# Shaping a nanobody against a DUF4279 protein

The target, a DUF4279 domain-containing protein from Comamonas: MQFDDDYPSCLETYATLRIFSEKLSAAEIAVALGLSATESFSRGDFFGSKGRIRRHSGWLLSTQGLVTSRDGRRHLAWLLDRLRNKAEGLESLRKSGADLDISCYYLSVGQGGPIMSSEQMLELGQLGLDVWWDVYFDSDI

The starting nanobody: QVQLQESGGGLVQAGGSLRLSCAASGSYIRTYEATWYRQAPGKQREWVATMNRKGKTDYASSVEGRFTLSRDNAKNTVYLQMNSLKPEDTAVYYCNLERHALQYWGQGTQVTVSS

This is the structural model for those sequences.
């Protein structure tokens, strides 16, 4: 696949596979999947807003700080390179009640959005992974 | 990598003011939820104030009306203006940024309010 790391409409982007569980720890998720998270947290940890605590564990595999590209397809490729042989593990986690998605942060220059390849969309679909886009525009920053 | 540096703490007499800063590098602070926590010796970490990504602020009742969050996107910094300080405000203050369940913490800045 060819990438455009200086993709014209993007100032910054990254992708994160997120797995949340009320039943499994982050360590148990890592074992089930055969992959280490880039970030994790435990049920009961403090997070973000209003003094909230985590009601579930989190296992996060994120391209933030690891993949330097303005092309969302390179970020998805990084994740897919690690996930394409993990379909059974992902399904086992879903059957255990875990919530899984890929969240994508995208900062647009003011107009335009991310591009996804048809091949990557097929592979994500075969892994059962929904993609969520959190899009910002330059005027908002 | 996203990095946070807190500053602006120090020793101040009761009734005084301090402004804490949380400067971010490696990403745009505008795209995060920003939260200040504090922890006094021997106590659990306590929520102080939060600014969501739309800029809406919310405060713990113990500080409402005395503390003000603000954000300067050009300087990539969140500020906590602390007025009418009381000895019970003495704590290490921590900045937290969160986006997509990913969290970043500063190392903390000490605020000491003497009577």
């Amino acid at each position: 696949m060819q990438f455009d790391d200086d993709y014209p409409s993007c100032l910054e982007t990254y992708a994160t596979l997120r797995i949340f569980s009320e039943k499994l720890s982050a360590a148990e998720i890592a074992v089930a999947l055969g992959l280490s998270a880039t970030e994790s947290f435990s049920r009961g940890d403090f997070f973000g807003s209003k003094g909230r605590i985590r009601r579930h564990s989190g296992w996060l595999l994120s391209t933030q700080g690891l993949v330097t590209s303005r092309d969302g397809r390179r970020h998805l490729a990084w994740l897919l390179d690690r996930l394409r042989n993990k379909a059974e593990g992902l399904e086992s986690l879903r059957k255990s009640g875990a919530d899984l998605d890929i969240s994508c942060y995208y900062l647009s220059v003011g107009q335009g959005g991310p591009i996804m390849s048809s091949e990557q969309m097929l592979e994500l679909g075969q892994l059962g992974l929904d993609v969520w886009w959190d899009v910002y525009f330059d005027s908002d920053i | 990598q996203v990095q946070l540096q807190e500053s602006g703490g120090g020793l101040v007499q009761a009734g005084g003011s301090l402004r804490l800063s949380c400067a971010a590098s490696g990403s745009y602070i505008r795209t995060y939820e920003a939260t200040w926590y504090r922890q006094a010796p021997g106590k659990q970490r306590e929520w102080v104030a939060t600014m969501n990504r739309k800029g809406k602020t919310d405060y713990a009742s113990s500080v409402e009306g005395r503390f003000t969050l603000s954000r300067d996107n050009a300087k990539n910094t969140v500020y906590l203006q602390m007025n009418s300080l009381k000895p019970e405000d003495t704590a290490v203050y921590y900045c937290n940024l969160e986006r997509h369940a990913l969290q970043y913490w500063g190392q903390g800045t000490q605020v000491t309010v003497s009577s």

The site spans target strands bearing Y14, F20, L60, Y105 and Y136, and an adjoining loop from G48 to G51. Both chains are numbered sequentially, without an antibody numbering scheme. Every structure here, like every gain or loss in binding, is a computational estimate rather than a measurement. Each mutant is compared with its parent, the best design so far.

## CDR1 and its neighbouring loops

What is the likely effect of E33L with Y104V?

Prediction: likely a gain in binding. In CDR1, E33 only grazes target S49, whereas L33 rests against target G48, perhaps because leucine is easier to bury than a charge. In CDR3, V104 gives up the tyrosine's hydrogen bond to target Q64, while binder L102 and Q103 gain contacts with target T16 and E39, respectively. Both replacements carry forward and share the credit.

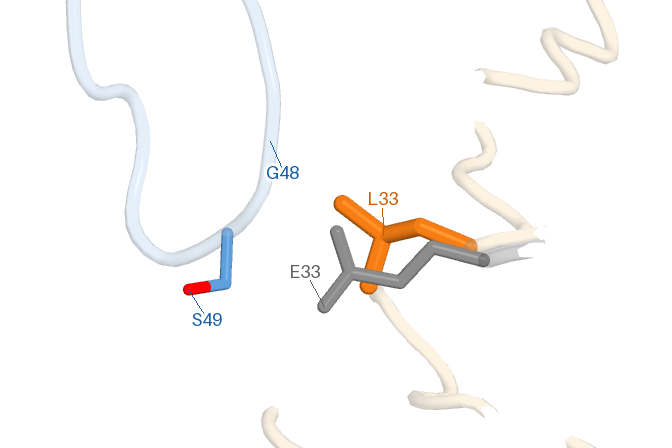
E33L near target G48 and S49, with the old side chain gray, the new one orange and target residues blue. Dashes in these pictures mark polar contacts in a single prediction; some don't hold up in repeat predictions, and the text doesn't count them.

How would you characterise the effect of Y32S with R53K?

Prediction: unfavourable, as binding suffers. CDR1 loses the light touch of Y32 on target Q64. In CDR2, K53 keeps a hydrogen bond to target Y136, but loses arginine's packing there and its salt bridge to target D134. Either replacement could be responsible, and the parent stays.

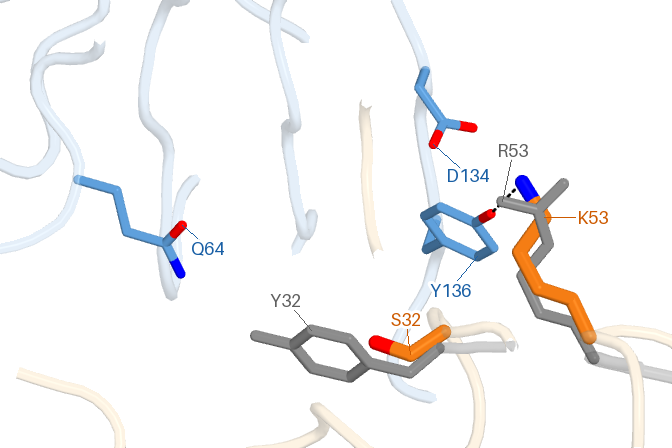
R53K and Y32S with target Q64, D134 and Y136.

Does the L33T, R99Y mutant outperform the parent?

Prediction: no, it underperforms badly, and cannot be placed reliably on the target. In the parent, R99 of CDR3 lies against target Y14 and Y105 and hydrogen-bonds to Y14 and Q64. A rigid tyrosine may be unable to do the same, and threonine offers target G48 less nonpolar surface than leucine. Neither is kept.

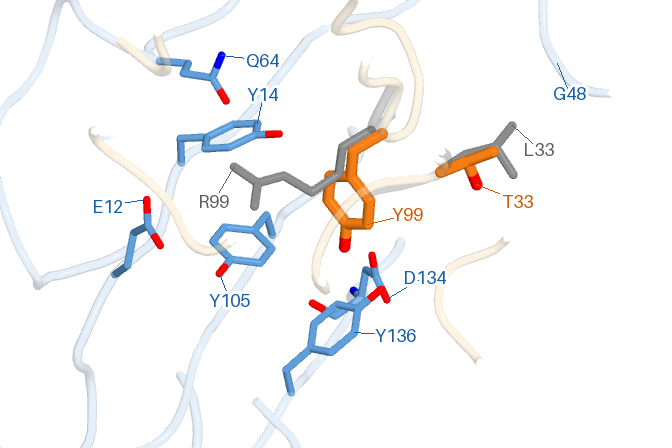
R99Y and L33T laid onto the parent's pose, near target Y14, G48, Q64 and Y105.

Do L33I and R99M tend to improve binding or spoil it?

Prediction: they tend to spoil it severely, again leaving the binding mode uncertain. Methionine is long and flexible but lacks arginine's hydrogen-bond donors, and isoleucine branches closer to the backbone than leucine. Their effects cannot be separated, and both are dropped.

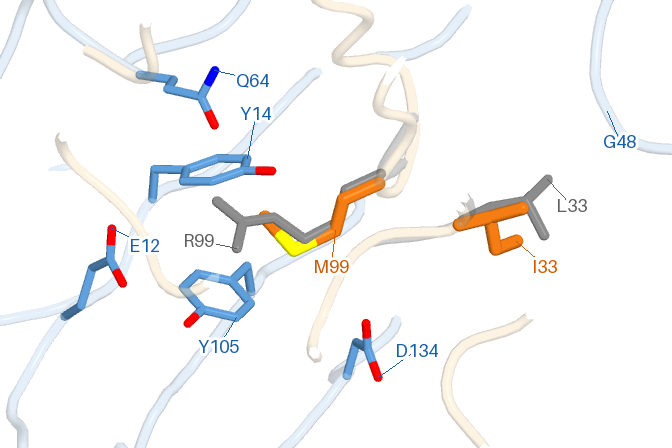
R99M and L33I laid onto the parent's pose, near target Y14, G48, Q64 and Y105.

## Around the target's G48 loop

Is binding gained or reduced with T50G?

Prediction: gained. Binder T50, in CDR2, hydrogen-bonds to the backbone of target G48 and leans on S49, which glycine merely brushes. Yet binder E98 now reaches target F47 and the G48 backbone, and binder Q103 bonds to the backbone of target F46. Removing the side chain may let the target loop settle closer to CDR3. T50G carries forward.

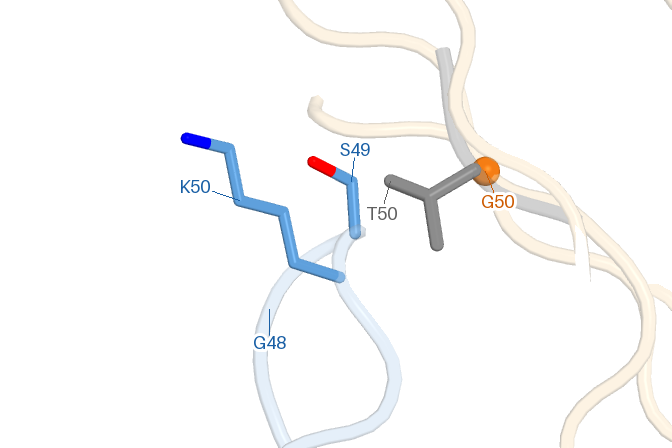
T50G beside target G48, S49 and K50.

What is M51Y likely to do?

Prediction: likely a large loss in binding. Either side chain at this CDR2 position hardly meets target S49. Elsewhere, binder R53 loses target Y136 and binder R45 loses target F46, although binder D58 gains a salt bridge to target K50. The bulky ring may disturb CDR2 indirectly. M51 stays.

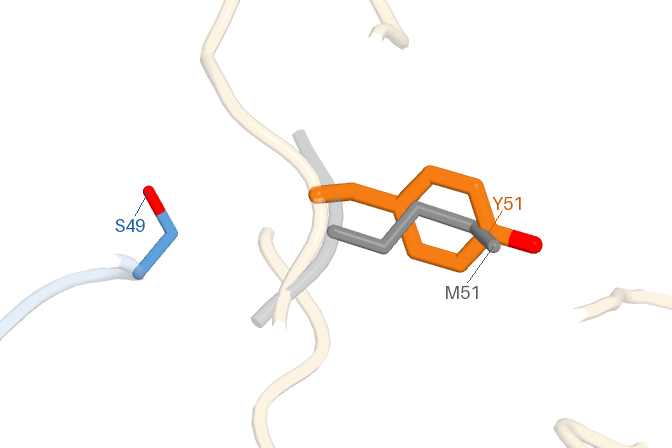
M51Y near target S49.

How would you characterise G26Y, S27I, L33F and D58S together?

Prediction: strongly unfavourable, with no dependable placement. Binder G26 sits at the fringe of target E12, and S27 makes a hydrogen bond to E12 that an isoleucine side chain cannot. Phenylalanine may crowd target G48, while serine shortens the CDR2 side chain lying against target K50. No single cause stands out, and the parent remains.

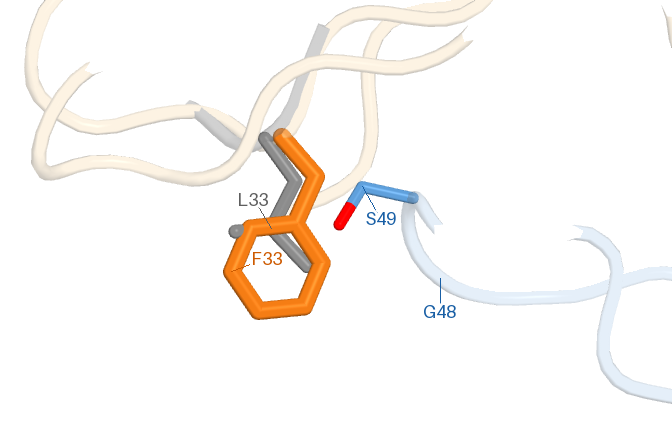
L33F beside target G48 and S49.

## CDR1 and CDR3 across the strands

Does the R30S mutant outperform the parent?

Prediction: no, it falls far short, and its position on the target is uncertain. R30, in CDR1, has no lasting target contact in this parent, so the contacts do not explain the drop. The mutant is set aside.

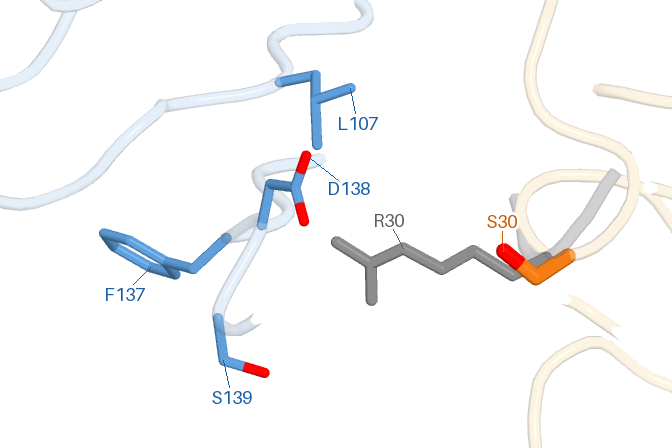
R30S laid onto the parent's pose, near target L107, F137, D138 and S139.

Would Y28M with A101Y tend to improve binding or spoil it?

Prediction: the pair tends to spoil it badly, and no trustworthy complex emerges. Binder Y28 covers target L107, and the small A101 of CDR3 nestles against target F20 and L60. Tyrosine may be too large for that spot, though losing the ring at 28 could also matter. Both are discarded.

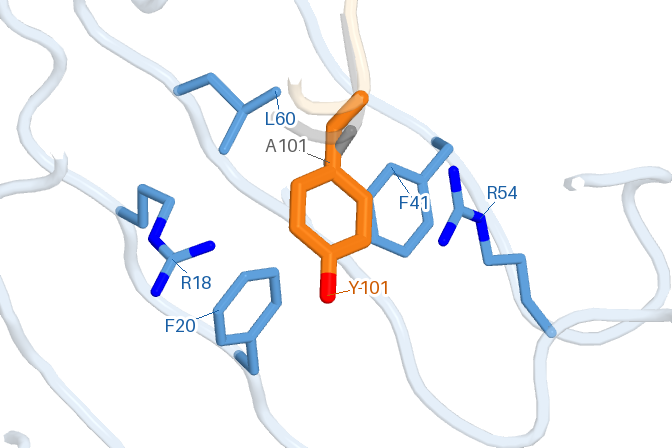
A101Y among target R18, F20, F41, R54 and L60.

Is binding gained or reduced with N52S and R99N?

Prediction: sharply reduced. Binder position 52, in CDR2, only skims target S49 before and after. N99 still hydrogen-bonds to target Y14, but loses the bond to Q64 and the packing against Y14 and Y105. Next door, binder H100 loses target S103 and C104. This suggests that arginine's reach matters, although N52S is not ruled out. The parent stays.

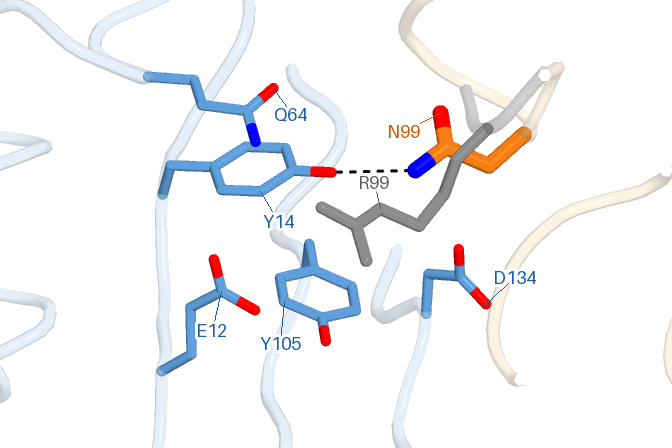
R99N with target E12, Y14, Q64, Y105 and D134.

What is the likely effect of T31V?

Prediction: likely a large loss in binding. Valine is nearly threonine's shape and meets the same target rings, Y105 and Y136. However, binder T35 loses its bond to the backbone of target G48, R99 its bond to target Q64, and H100 its contact with target C104. The hydroxyl may help organise the binder's loops, but the direct contacts offer no explanation. T31 stays.

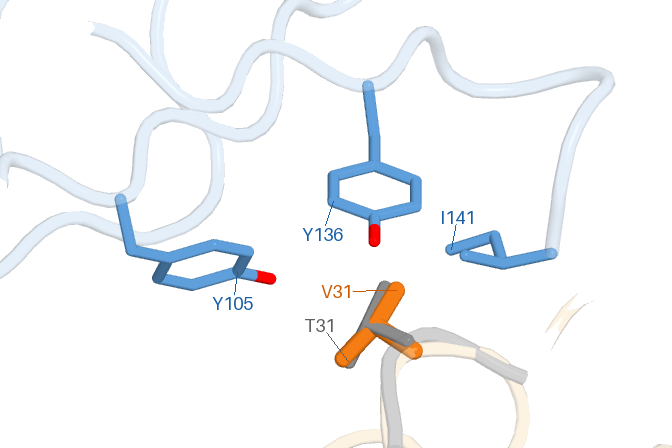
T31V with target Y105, Y136 and I141.

How would you characterise the effect of A101S with L102W?

Prediction: very unfavourable, with no reliable binding mode. Serine brings a hydroxyl to the nonpolar target F20 and L60. Binder L102 fits among target Y14, E39, L60, S62 and Q64, where tryptophan may be too bulky. Either could do the damage, and neither is kept.

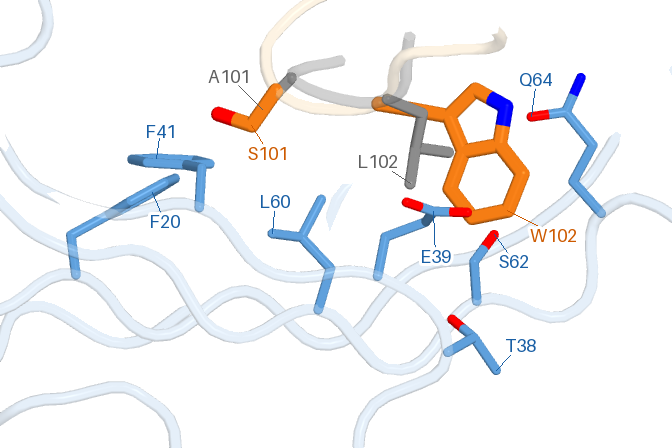
L102W and A101S near target F20, E39, L60, S62 and Q64.

## CDR2 and the loops alongside it

Does the D58N mutant outperform the parent?

Prediction: yes, it outperforms it. Both side chains lie against target K50, and the contacts do not explain the gain. Aspartate has no salt bridge to that lysine in this parent, so a neutral amide may simply be cheaper to shield from water. D58N carries forward.

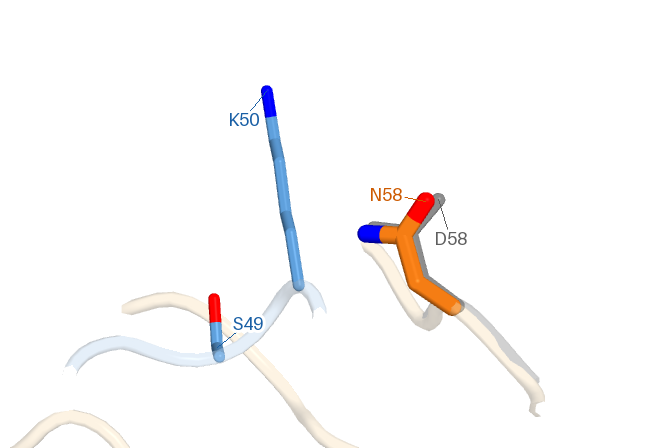
D58N beside target S49 and K50.

Do T31Y, R53T, N58S and R99S tend to improve binding or spoil it?

Prediction: they tend to spoil it severely, leaving the complex poorly defined. In this parent, binder R99 forms a salt bridge with target E12 and hydrogen-bonds to Y14, Q64 and Y105, a span serine cannot cover. Y31 may crowd target Y105 and Y136, while T53 and S58 shorten the side chains meeting target Y136 and K50. The blame cannot be divided, and all are dropped.

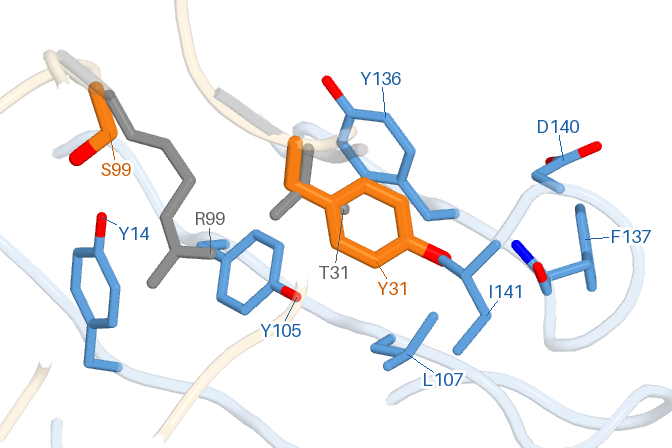
R99S and T31Y laid onto the parent's pose, near target Y14, Y105, L107 and Y136.

Is binding gained or reduced with R30S, N52D, R53V and L102M?

Prediction: gained. Binder S30 keeps the hydrogen bond that R30 now makes to the backbone of target D140, but loses I141. D52, like N52, scarcely meets target S49. V53 retains the packing against target Y136 without the hydrogen bond. Flexible M102 trades target L60 and Q64 for T16 while keeping Y14, E39 and S62. All carry forward, with none individually credited. R30S fares badly alone in an earlier parent, so its effect seems to depend on context.

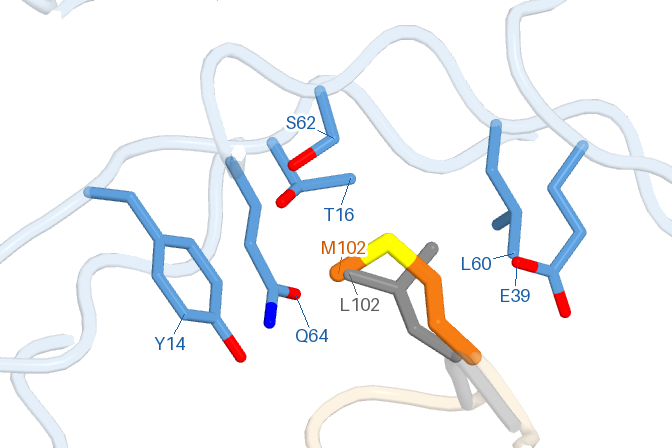
L102M among target Y14, T16, E39, L60, S62 and Q64.

What are G50L, V53I, N58A and A101V likely to do?

Prediction: likely a large loss in binding, with no convincing placement. Leucine fills the space binder G50 leaves beside target S49, and valine adds bulk against target F20 and L60, so crowding is plausible. I53 also enlarges the side chain at target Y136, and A58 offers target K50 less surface. The parent remains.

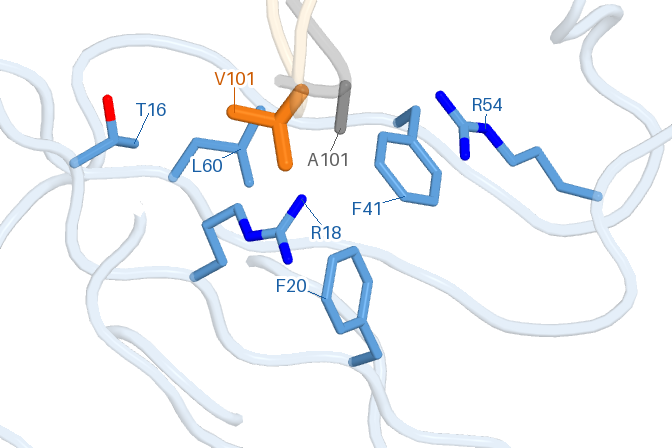
A101V laid onto the parent's pose, near target F20, F41, R54 and L60.

How would you characterise R99V with Q103M?

Prediction: strongly unfavourable, and the binding mode is unresolved. Valine cannot reproduce the hydrogen bonds from binder R99 to target Y14 and Y105. Methionine could keep binder Q103's backbone bond to target E39, but lacks the amide that bonds to the backbone of target F46. Both losses may contribute, and neither replacement is kept.

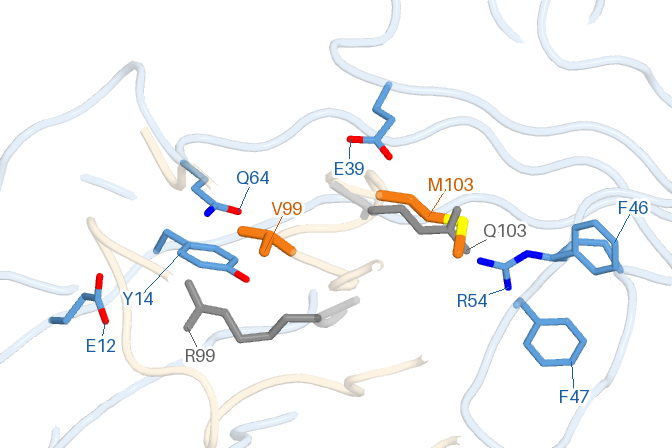
Q103M and R99V laid onto the parent's pose, near target Y14, E39, F46 and Q64.

Does the S27N, Y28F, D52G, E98L mutant outperform the parent?

Prediction: no, it underperforms by a wide margin and cannot be positioned with confidence. Leucine cannot form binder E98's salt bridge to target R54 or its side-chain bond to the G48 backbone. N27 may alter the bond to target E12, F28 loses a hydroxyl near target L107 and I141, and G52 may loosen CDR2. No replacement is isolated, and the parent stays.

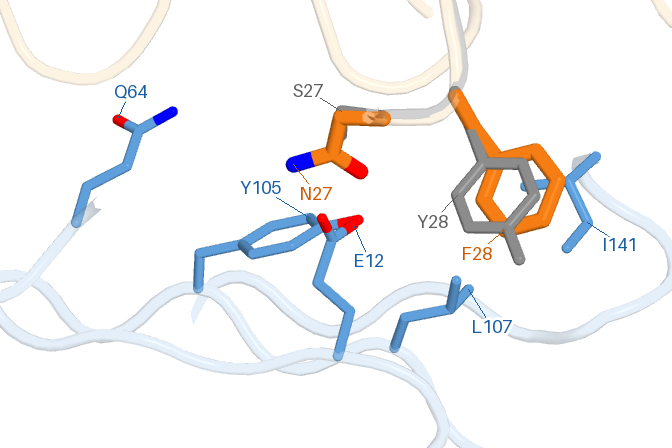
Y28F and S27N laid onto the parent's pose, near target E12, L107 and I141.

## The whole interface

The best design overall carries R30S, E33L, T50G, N52D, R53V, D58N, L102M and Y104V. It is predicted to bind far better than the start, with a confidently modelled interface.

Its sequence: QVQLQESGGGLVQAGGSLRLSCAASGSYISTYLATWYRQAPGKQREWVAGMDVKGKTNYASSVEGRFTLSRDNAKNTVYLQMNSLKPEDTAVYYCNLERHAMQVWGQGTQVTVSS

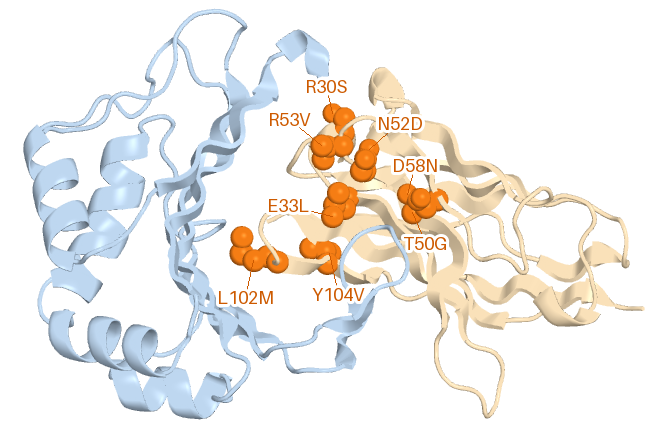
The final complex, target pale blue and binder pale orange, with side chains that differ from the start as orange spheres.

The predictions favour a CDR3 with acidic E98 paired to target R54, and long, hydrogen-bonding R99 across target Y14 and Y105. Every mutant lacking R99 fares far worse, though each carries other replacements. Binder H100, never varied, bonds to target S103 and D134. Beyond it, the models favour small A101 against target F20 and L60, leucine or methionine at 102, and the amide of Q103 at the target's F46 backbone.

In CDR1, they favour S27 at target E12, Y28 over target L107 and I141, T31 against target Y105 and Y136, and L33 at target G48. In CDR2, they favour glycine at 50 and neutral asparagine at 58 beside target K50, and accept valine at 53 against target Y136.

The clearest things to avoid, on these predictions, are tyrosine at binder 51, valine at 31, and assuming that R30S helps on its own. More tentatively, avoid extra bulk at binder 50 and 101, tryptophan at 102, and removing the polar groups of E98, R99 or Q103.